Scientist: The target is a bacterial DUF4177 domain-containing protein: MERFQYSITRHPAESFQEVAYYCTEDGTCALEDVPVDQVTVLEEILNERGRAGWELIQVVFGKNGLLAFWKRPISP
The starting nanobody, numbered sequentially along its chain, is: QLQLVESGGGLVQAGGSMRLSCAASGTSGLIRPGWHRQAPGKQRELVAKIFADRTYYDDSVKGRFTISRDNTKNTVYLQMNSLKVEDTAVYYCAAVSYLDGPQTYWGQGTQVTVSS

Modelled complex:
């Protein structure tokens, strides 16, 4: 009989905001506002949890961010 | 638990170069790795960070410092060129983990001293 543990992670809206400078390899740099790529941030979250063995069940979107629901087998 | 260990600091003459390394354990990948520094009597300040395939640098180090990463070694580097006495500080590695919700993790720091 397969058994699972469950986990819920909270990701506030602020986790999806960043400003970056762009620099070339020759050292030339400029300040740019980089729009937050929410897909990239979400992929970072999913892949980190996935590498730790967590399977995503669902995501719940809200005004202030999201909740992610995960499961992982209890024993290997 | 994400653990970060800095290395490569020391004493260097002004105008010189130095490369800092930050090795990570407890994760299979570094998220938004960066370097901060804290000079005596001052607040810790961001020096450089990587977000996805893009980089950020504080104005005081632009053109002199370069952040890079090696994902196969789970390591981030700070190449510091044309060092100045005002670059003297403890340099801290930082990175993010989402395993227990978003958290920033810090290394113990490595001293960089630039002599005139």
């Amino acid at each position: 009989m397969e058994r699972f543990q469950y986990s819920i992670t909270r990701h506030p809206a602020e986790s999806f905001q960043e400003v970056a400078y762009y620099c070339t390899e020759d050292g030339t740099c400029a300040l740019e506002d980089v729009p937050v790529d929410q897909v990239t941030v979400l992929e970072e979250i999913l892949n980190e949890r996935g590498r730790a063995g967590w399977e995503l069940i669902q995501v719940v979107f809200g005004k202030n961010g999201l909740l992610a629901f995960w499961k992982r087998p209890i024993s290997p | 638990q994400l653990q970060l260990v800095e290395s490569g600091g020391g004493l260097v003459q002004a105008g010189g170069s130095m490369r800092l390394s930050c090795a990570a354990s407890g994760t299979s990948g570094l998220i938004r790795p960066g370097w901060h520094r804290q000079a005596p009597g001052k607040q810790r300040e961001l020096v450089a960070k990587i977000f996805a395939d893009r980089t950020y640098y504080d104005d005081s180090v632009k053109g002199r410092f370069t952040i890079s990463r090696d994902n196969t070694k789970n390591t981030v580097y700070l190449q510091m060129n044309s060092l100045k006495v005002e670059d003297t500080a403890v340099y801290y590695c930082a990175a993010v983990s989402y395993l227990d919700g978003p958290q920033t993790y810090w290394g113990q720091g490595t001293q960089v001293t630039v002599s005139s």
Every binding effect here is a prediction from modelled structures, with nothing measured.

The first swap is G29I, in CDR1 of a binder with no reliably modelled position on the target. Would this mutant bind better or worse?

Colleague: Neither; it is predicted to bind about the same. It still has no clear placement, so there are no contacts to interpret. Glycine stays.

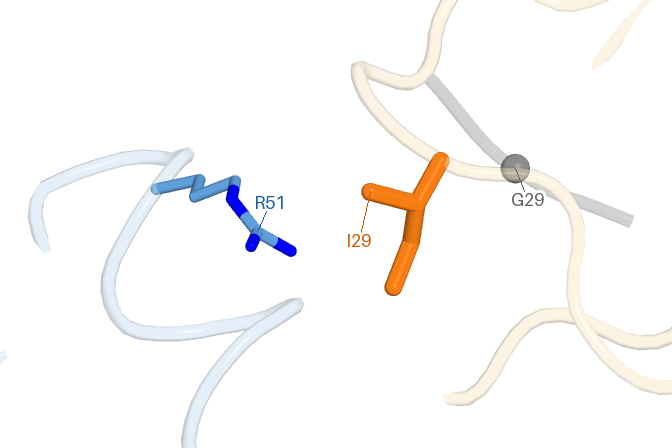
G29I near target R51, with the old side chain gray, the new one orange and target residues blue. Dashes in these pictures mark polar contacts in a single prediction; some don't hold up in repeat predictions, and the text doesn't count them.

Scientist: Next come F51V and A52Q together in CDR2, with no established contacts to go on. Worth it?

Colleague: Probably, yes. A large gain in binding is predicted, and both are carried forward. Binder V51 rests against target E18 and V34, while binder Q52 meets target V36, D37 and T40 and hydrogen-bonds to D37's backbone. They plausibly anchor the loop, though this mutant cannot separate their contributions.

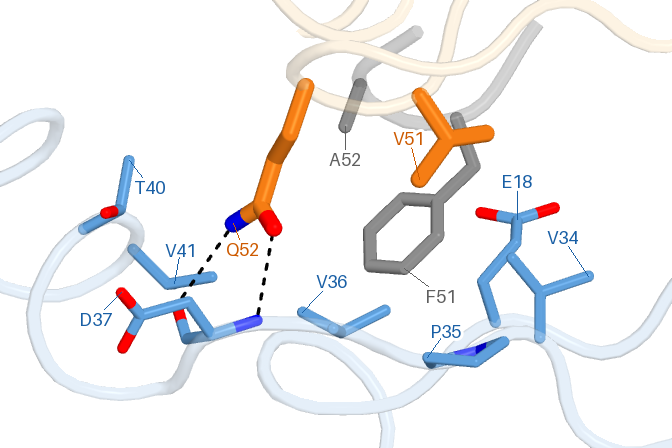
F51V and A52Q with target E18, V34, V36, D37 and T40.

Scientist: Would you expect Q52L, replacing that hydrogen-bonding glutamine, to destabilise the complex?

Colleague: Yes, it is predicted to be less stable. Leucine touches target T40 and E43, but its side chain cannot hydrogen-bond. The binder shifts, gaining a salt bridge to target E44 but losing CDR1 bonds to target E48 and R51. Glutamine's amide may hold the binder in register.

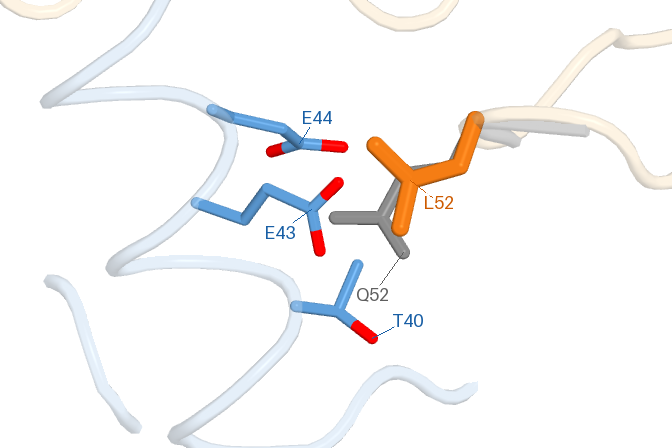
Q52L with target T40, E43 and E44, the old binder overlaid on the new pose.

Scientist: Does Q52A, trimming the same glutamine beside target V36, D37 and T40, compromise binding?

Colleague: Yes, predicted binding falls. Alanine makes no lasting contact and the binder shifts similarly, which supports a role for glutamine. Still, this mutant differs from the start only by F51V and has a defined placement, so valine probably helps too.

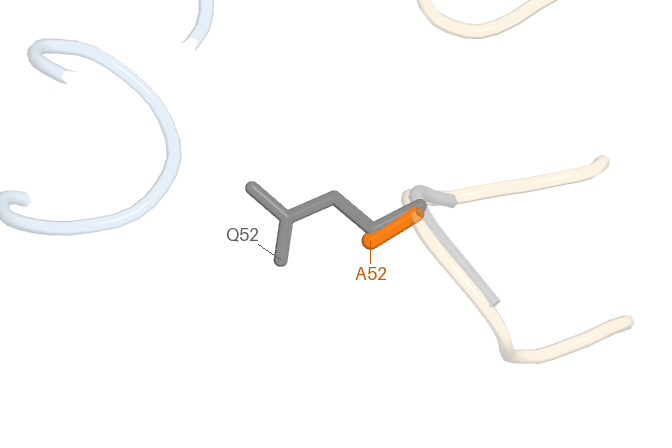
Q52A, with the old binder overlaid on the new pose.

Scientist: Binder Y56 in CDR2 leans on target V34. Is Y56H a gain, a loss or neutral?

Colleague: Neutral, by prediction, so tyrosine stays. Histidine touches target A20 instead, and binder L99 loses a backbone bond to target E48. One small nonpolar contact may substitute for another.

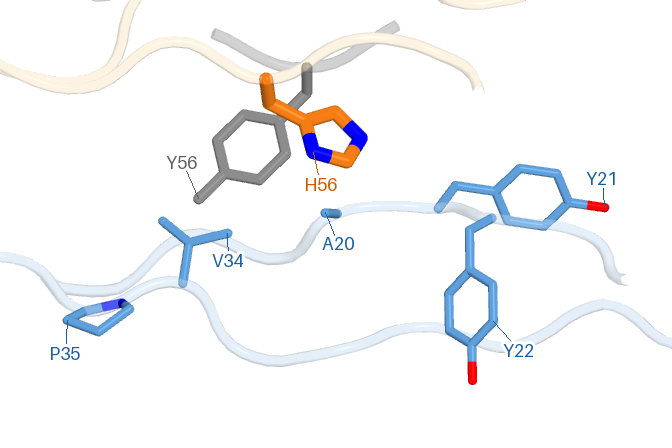
Y56H with target A20, Y22 and V34.

Scientist: Binder R32 in CDR1 forms a salt bridge with target E18 and hydrogen-bonds to the target backbone at S15 and Q17. How does R32K affect the favourability of binding?

Colleague: It is predicted to be about unchanged. Lysine loses the backbone bonds but keeps the salt bridge, suggesting that the charge matters most. Arginine stays.

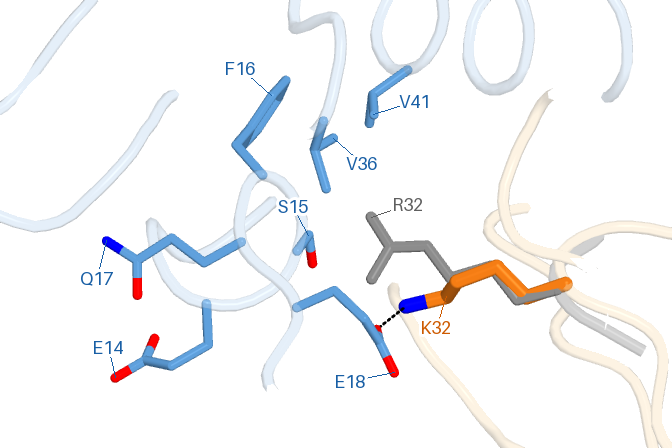
R32K with target S15, Q17 and E18.

Scientist: Would R32T, at that same site facing target E18, bind better or worse than the best design so far?

Colleague: Far worse, in the prediction, and the binder can no longer be placed reliably. Short, uncharged threonine probably lacks the reach and positive charge that arginine and lysine share.

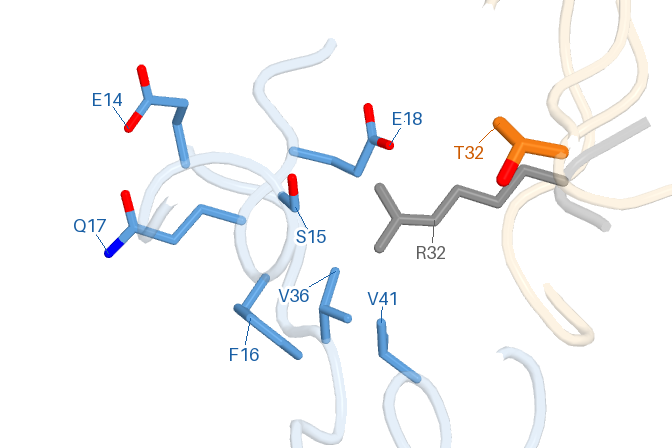
R32T with target S15, Q17 and E18.

Scientist: Binder L99 in CDR3 lies against target E48 and R49, its backbone hydrogen-bonding to both. Is L99E worth it?

Colleague: Probably not; binding is predicted to fall sharply. Glutamate keeps the backbone bond to target E48 but brings a like charge beside it, and binder D100 loses its salt bridge to target R49. Repulsion and that loss probably outweigh the contacts gained elsewhere.

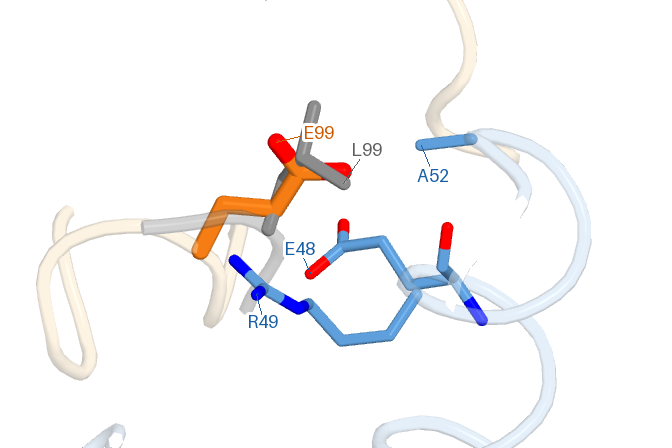
L99E with target E48, R49 and A52.

Scientist: Binder Y56 touches target V34, and G101 in CDR3 just grazes target T9, R10 and H11. Would Y56M with G101N destabilise the complex?

Colleague: No, predicted stability is about the same, and neither is kept. Methionine still meets target V34, and asparagine bonds to the backbone of target R10. Lost hydrogen bonds to target P35 and E48, and the lost bridge to target R49, may offset that addition.

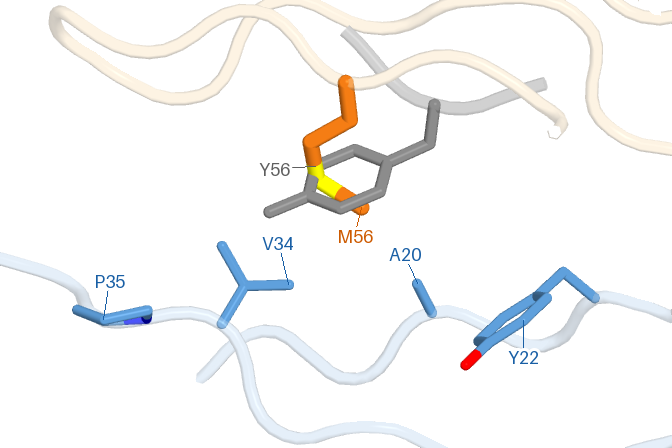
Y56M with target A20, Y22, V34 and P35.

Scientist: Binder R54 in CDR2 touches target P35 and bonds to its backbone. Does R54W compromise binding?

Colleague: No, it is a predicted improvement and becomes the best design so far. Tryptophan covers target A20 and V34, while binder Y56 loses its contact there. The broad ring probably suits this nonpolar patch better than a charged chain.

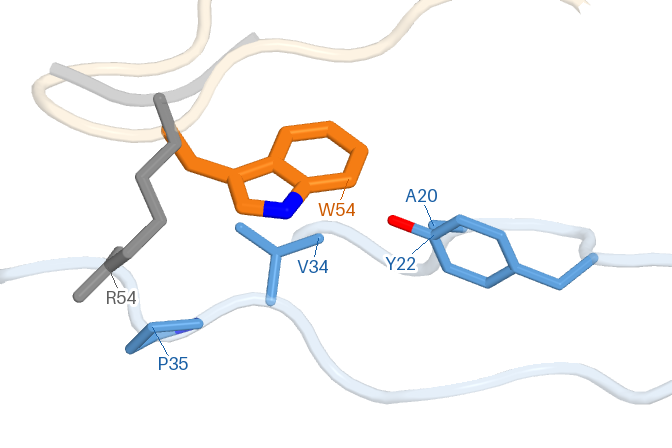
R54W with target A20, Y22, V34 and P35.

Scientist: Back to binder L99, against target E48 and R49. Would you label L99V a gain, a loss or neutral?

Colleague: A predicted loss. Valine makes backbone bonds to both but nestles only against target E48, and CDR1's hydrogen bonds rearrange. It may be too short to cover the hydrocarbon stem of target R49.

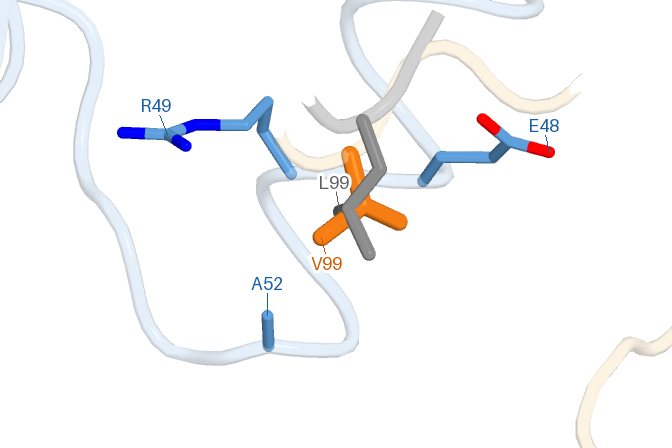
L99V with target E48, R49 and A52.

Scientist: With R54W in place, binder Q52 still meets target V36, D37 and T40. How does Q52A affect the favourability of binding now?

Colleague: It is predicted to drop steeply, leaving no dependable placement. The tryptophan apparently cannot make up for glutamine's anchoring.

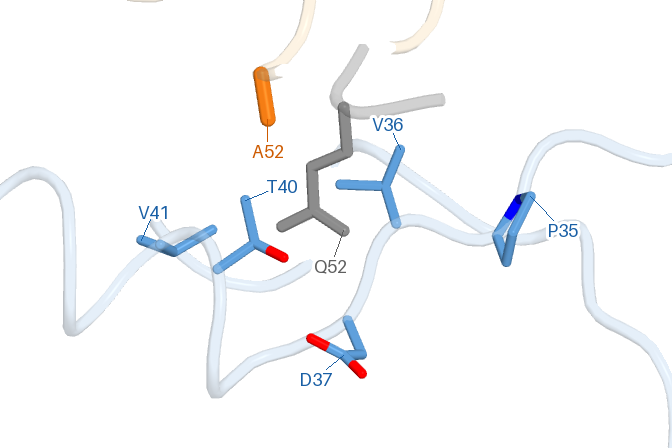
Q52A with target V36, D37 and T40.

Scientist: Binder V51 touches target E18 and V34. In CDR3, Y98 lies on target V41, E44 and I45, its backbone bonding to target E48. Would V51F with Y98R bind better or worse?

Colleague: Far worse, by prediction, with no clear binding position. Phenylalanine may crowd its site, or arginine may poorly replace a ring on the target helix. This mutant cannot tell us which.

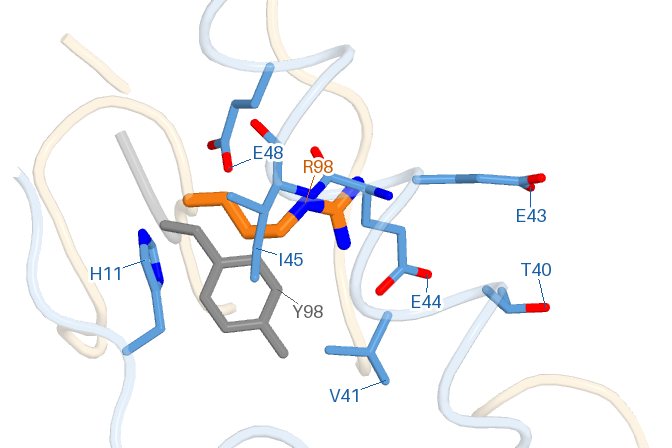
Y98R with target V41, E44, I45 and E48, the mutant overlaid on the earlier pose.

Scientist: Binder S97 hydrogen-bonds to target E48, and binder L99 rests on target E48 and R49. Is S97N with L99W worthwhile?

Colleague: Probably not; a large fall in binding is predicted. Tryptophan reaches the target's E48, R49, A52 and W54, but asparagine only brushes target E48. The lost serine bond or the added bulk could be responsible, so wider contact is no guarantee of improvement.

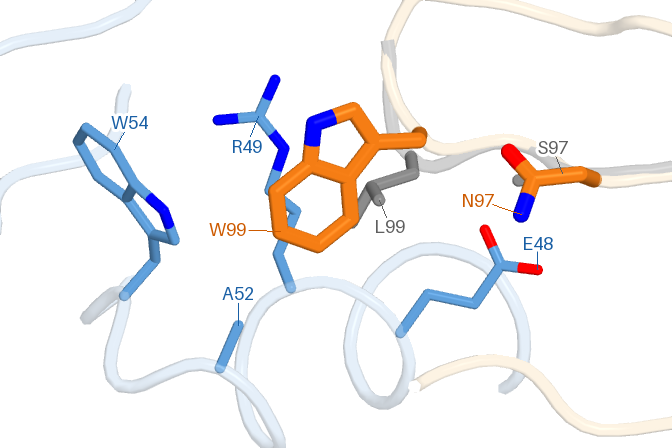
S97N and L99W with target E48, R49, A52 and W54.

Scientist: Binder I31 in CDR1 sits against target E44. Would you expect I31D to destabilise the complex?

Colleague: No, it is predicted to be more stable, and the swap is kept. Aspartate itself makes no persistent contact, so the cause is unclear. Binder G29 gains a backbone bond to target E48, and binder Y98 and P102 reach target H11, while binder S28 and L99 lose contacts. The benefit may come indirectly, through how the loops settle.

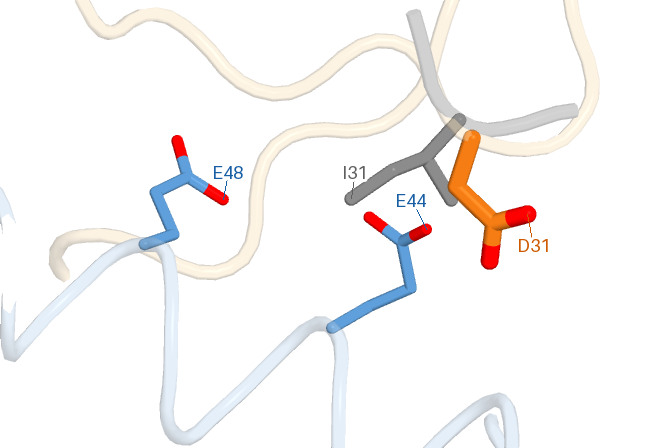
I31D with target E44 and E48.

Scientist: Binder Y98 now lies against target H11, E44 and I45. Does Y98L compromise binding?

Colleague: Yes, severely in the prediction, and the binder has no trustworthy placement. Being hydrophobic seems insufficient here; the site probably favours tyrosine's longer, flat side chain.

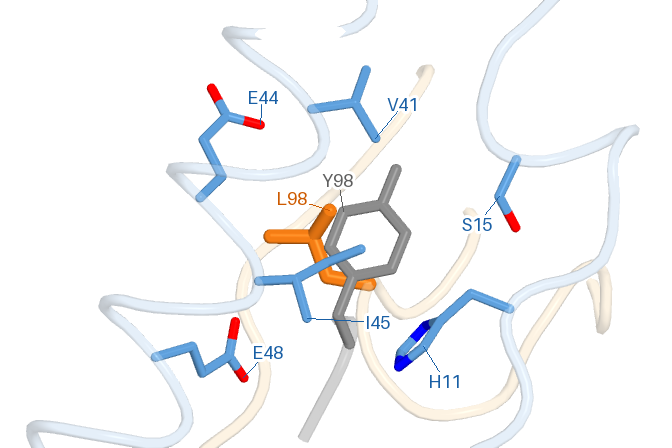
Y98L with target H11, E44, I45 and E48.

Scientist: Binder V51 touches target E18, and binder Q52 meets target V36, D37 and T40. Is restoring the starting residues, V51F with Q52A, a gain, a loss or neutral?

Colleague: A large predicted loss. Phenylalanine contacts target F16, Q17, E18, V36 and V41, but alanine reaches only target T40. Hydrogen bonds to target D37, S15 and R51 disappear, and binder D31 comes near the like charge of target E48. The pair probably disturbs the fit of neighbouring loops.

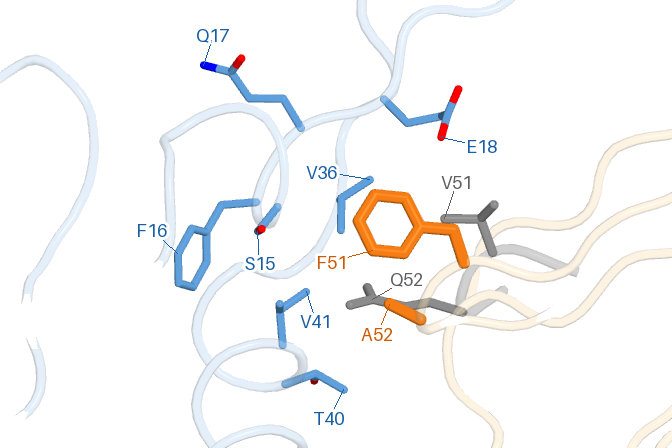
V51F and Q52A with target F16, Q17, E18, V36, T40 and V41.

Scientist: Which design comes out best overall?

Colleague: The one carrying I31D, F51V, A52Q and R54W, predicted to bind far better than the start: QLQLVESGGGLVQAGGSMRLSCAASGTSGLDRPGWHRQAPGKQRELVAKIVQDWTYYDDSVKGRFTISRDNTKNTVYLQMNSLKVEDTAVYYCAAVSYLDGPQTYWGQGTQVTVSS

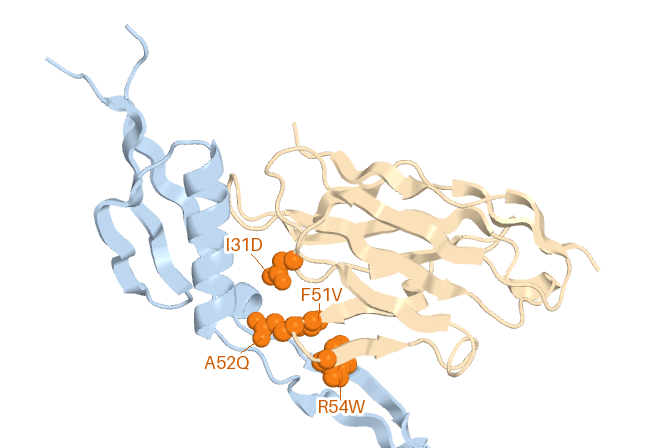
The final complex, with the target pale blue, the binder pale orange and side chains changed from the start as orange spheres.

Scientist: So what does this target want from a binder?

Colleague: The predictions favour a long, positive side chain at binder position 32, joining binder K49 in pairing with target E18. In CDR2 they favour glutamine at 52 for the backbone of target D37, tryptophan at 54 for target A20 and V34, and probably compact valine at 51. Binder position 56 is more tolerant, and aspartate at 31 seems to help indirectly.

In CDR3 they favour tyrosine at 98 and leucine at 99 along the target helix, flanked by binder S97 bonding to target E48 and binder D100 pairing with target R49. They argue against a short, neutral residue at binder position 32, losing the amide at 52 or the ring at 98, and shortening 99 or making it acidic beside target E48.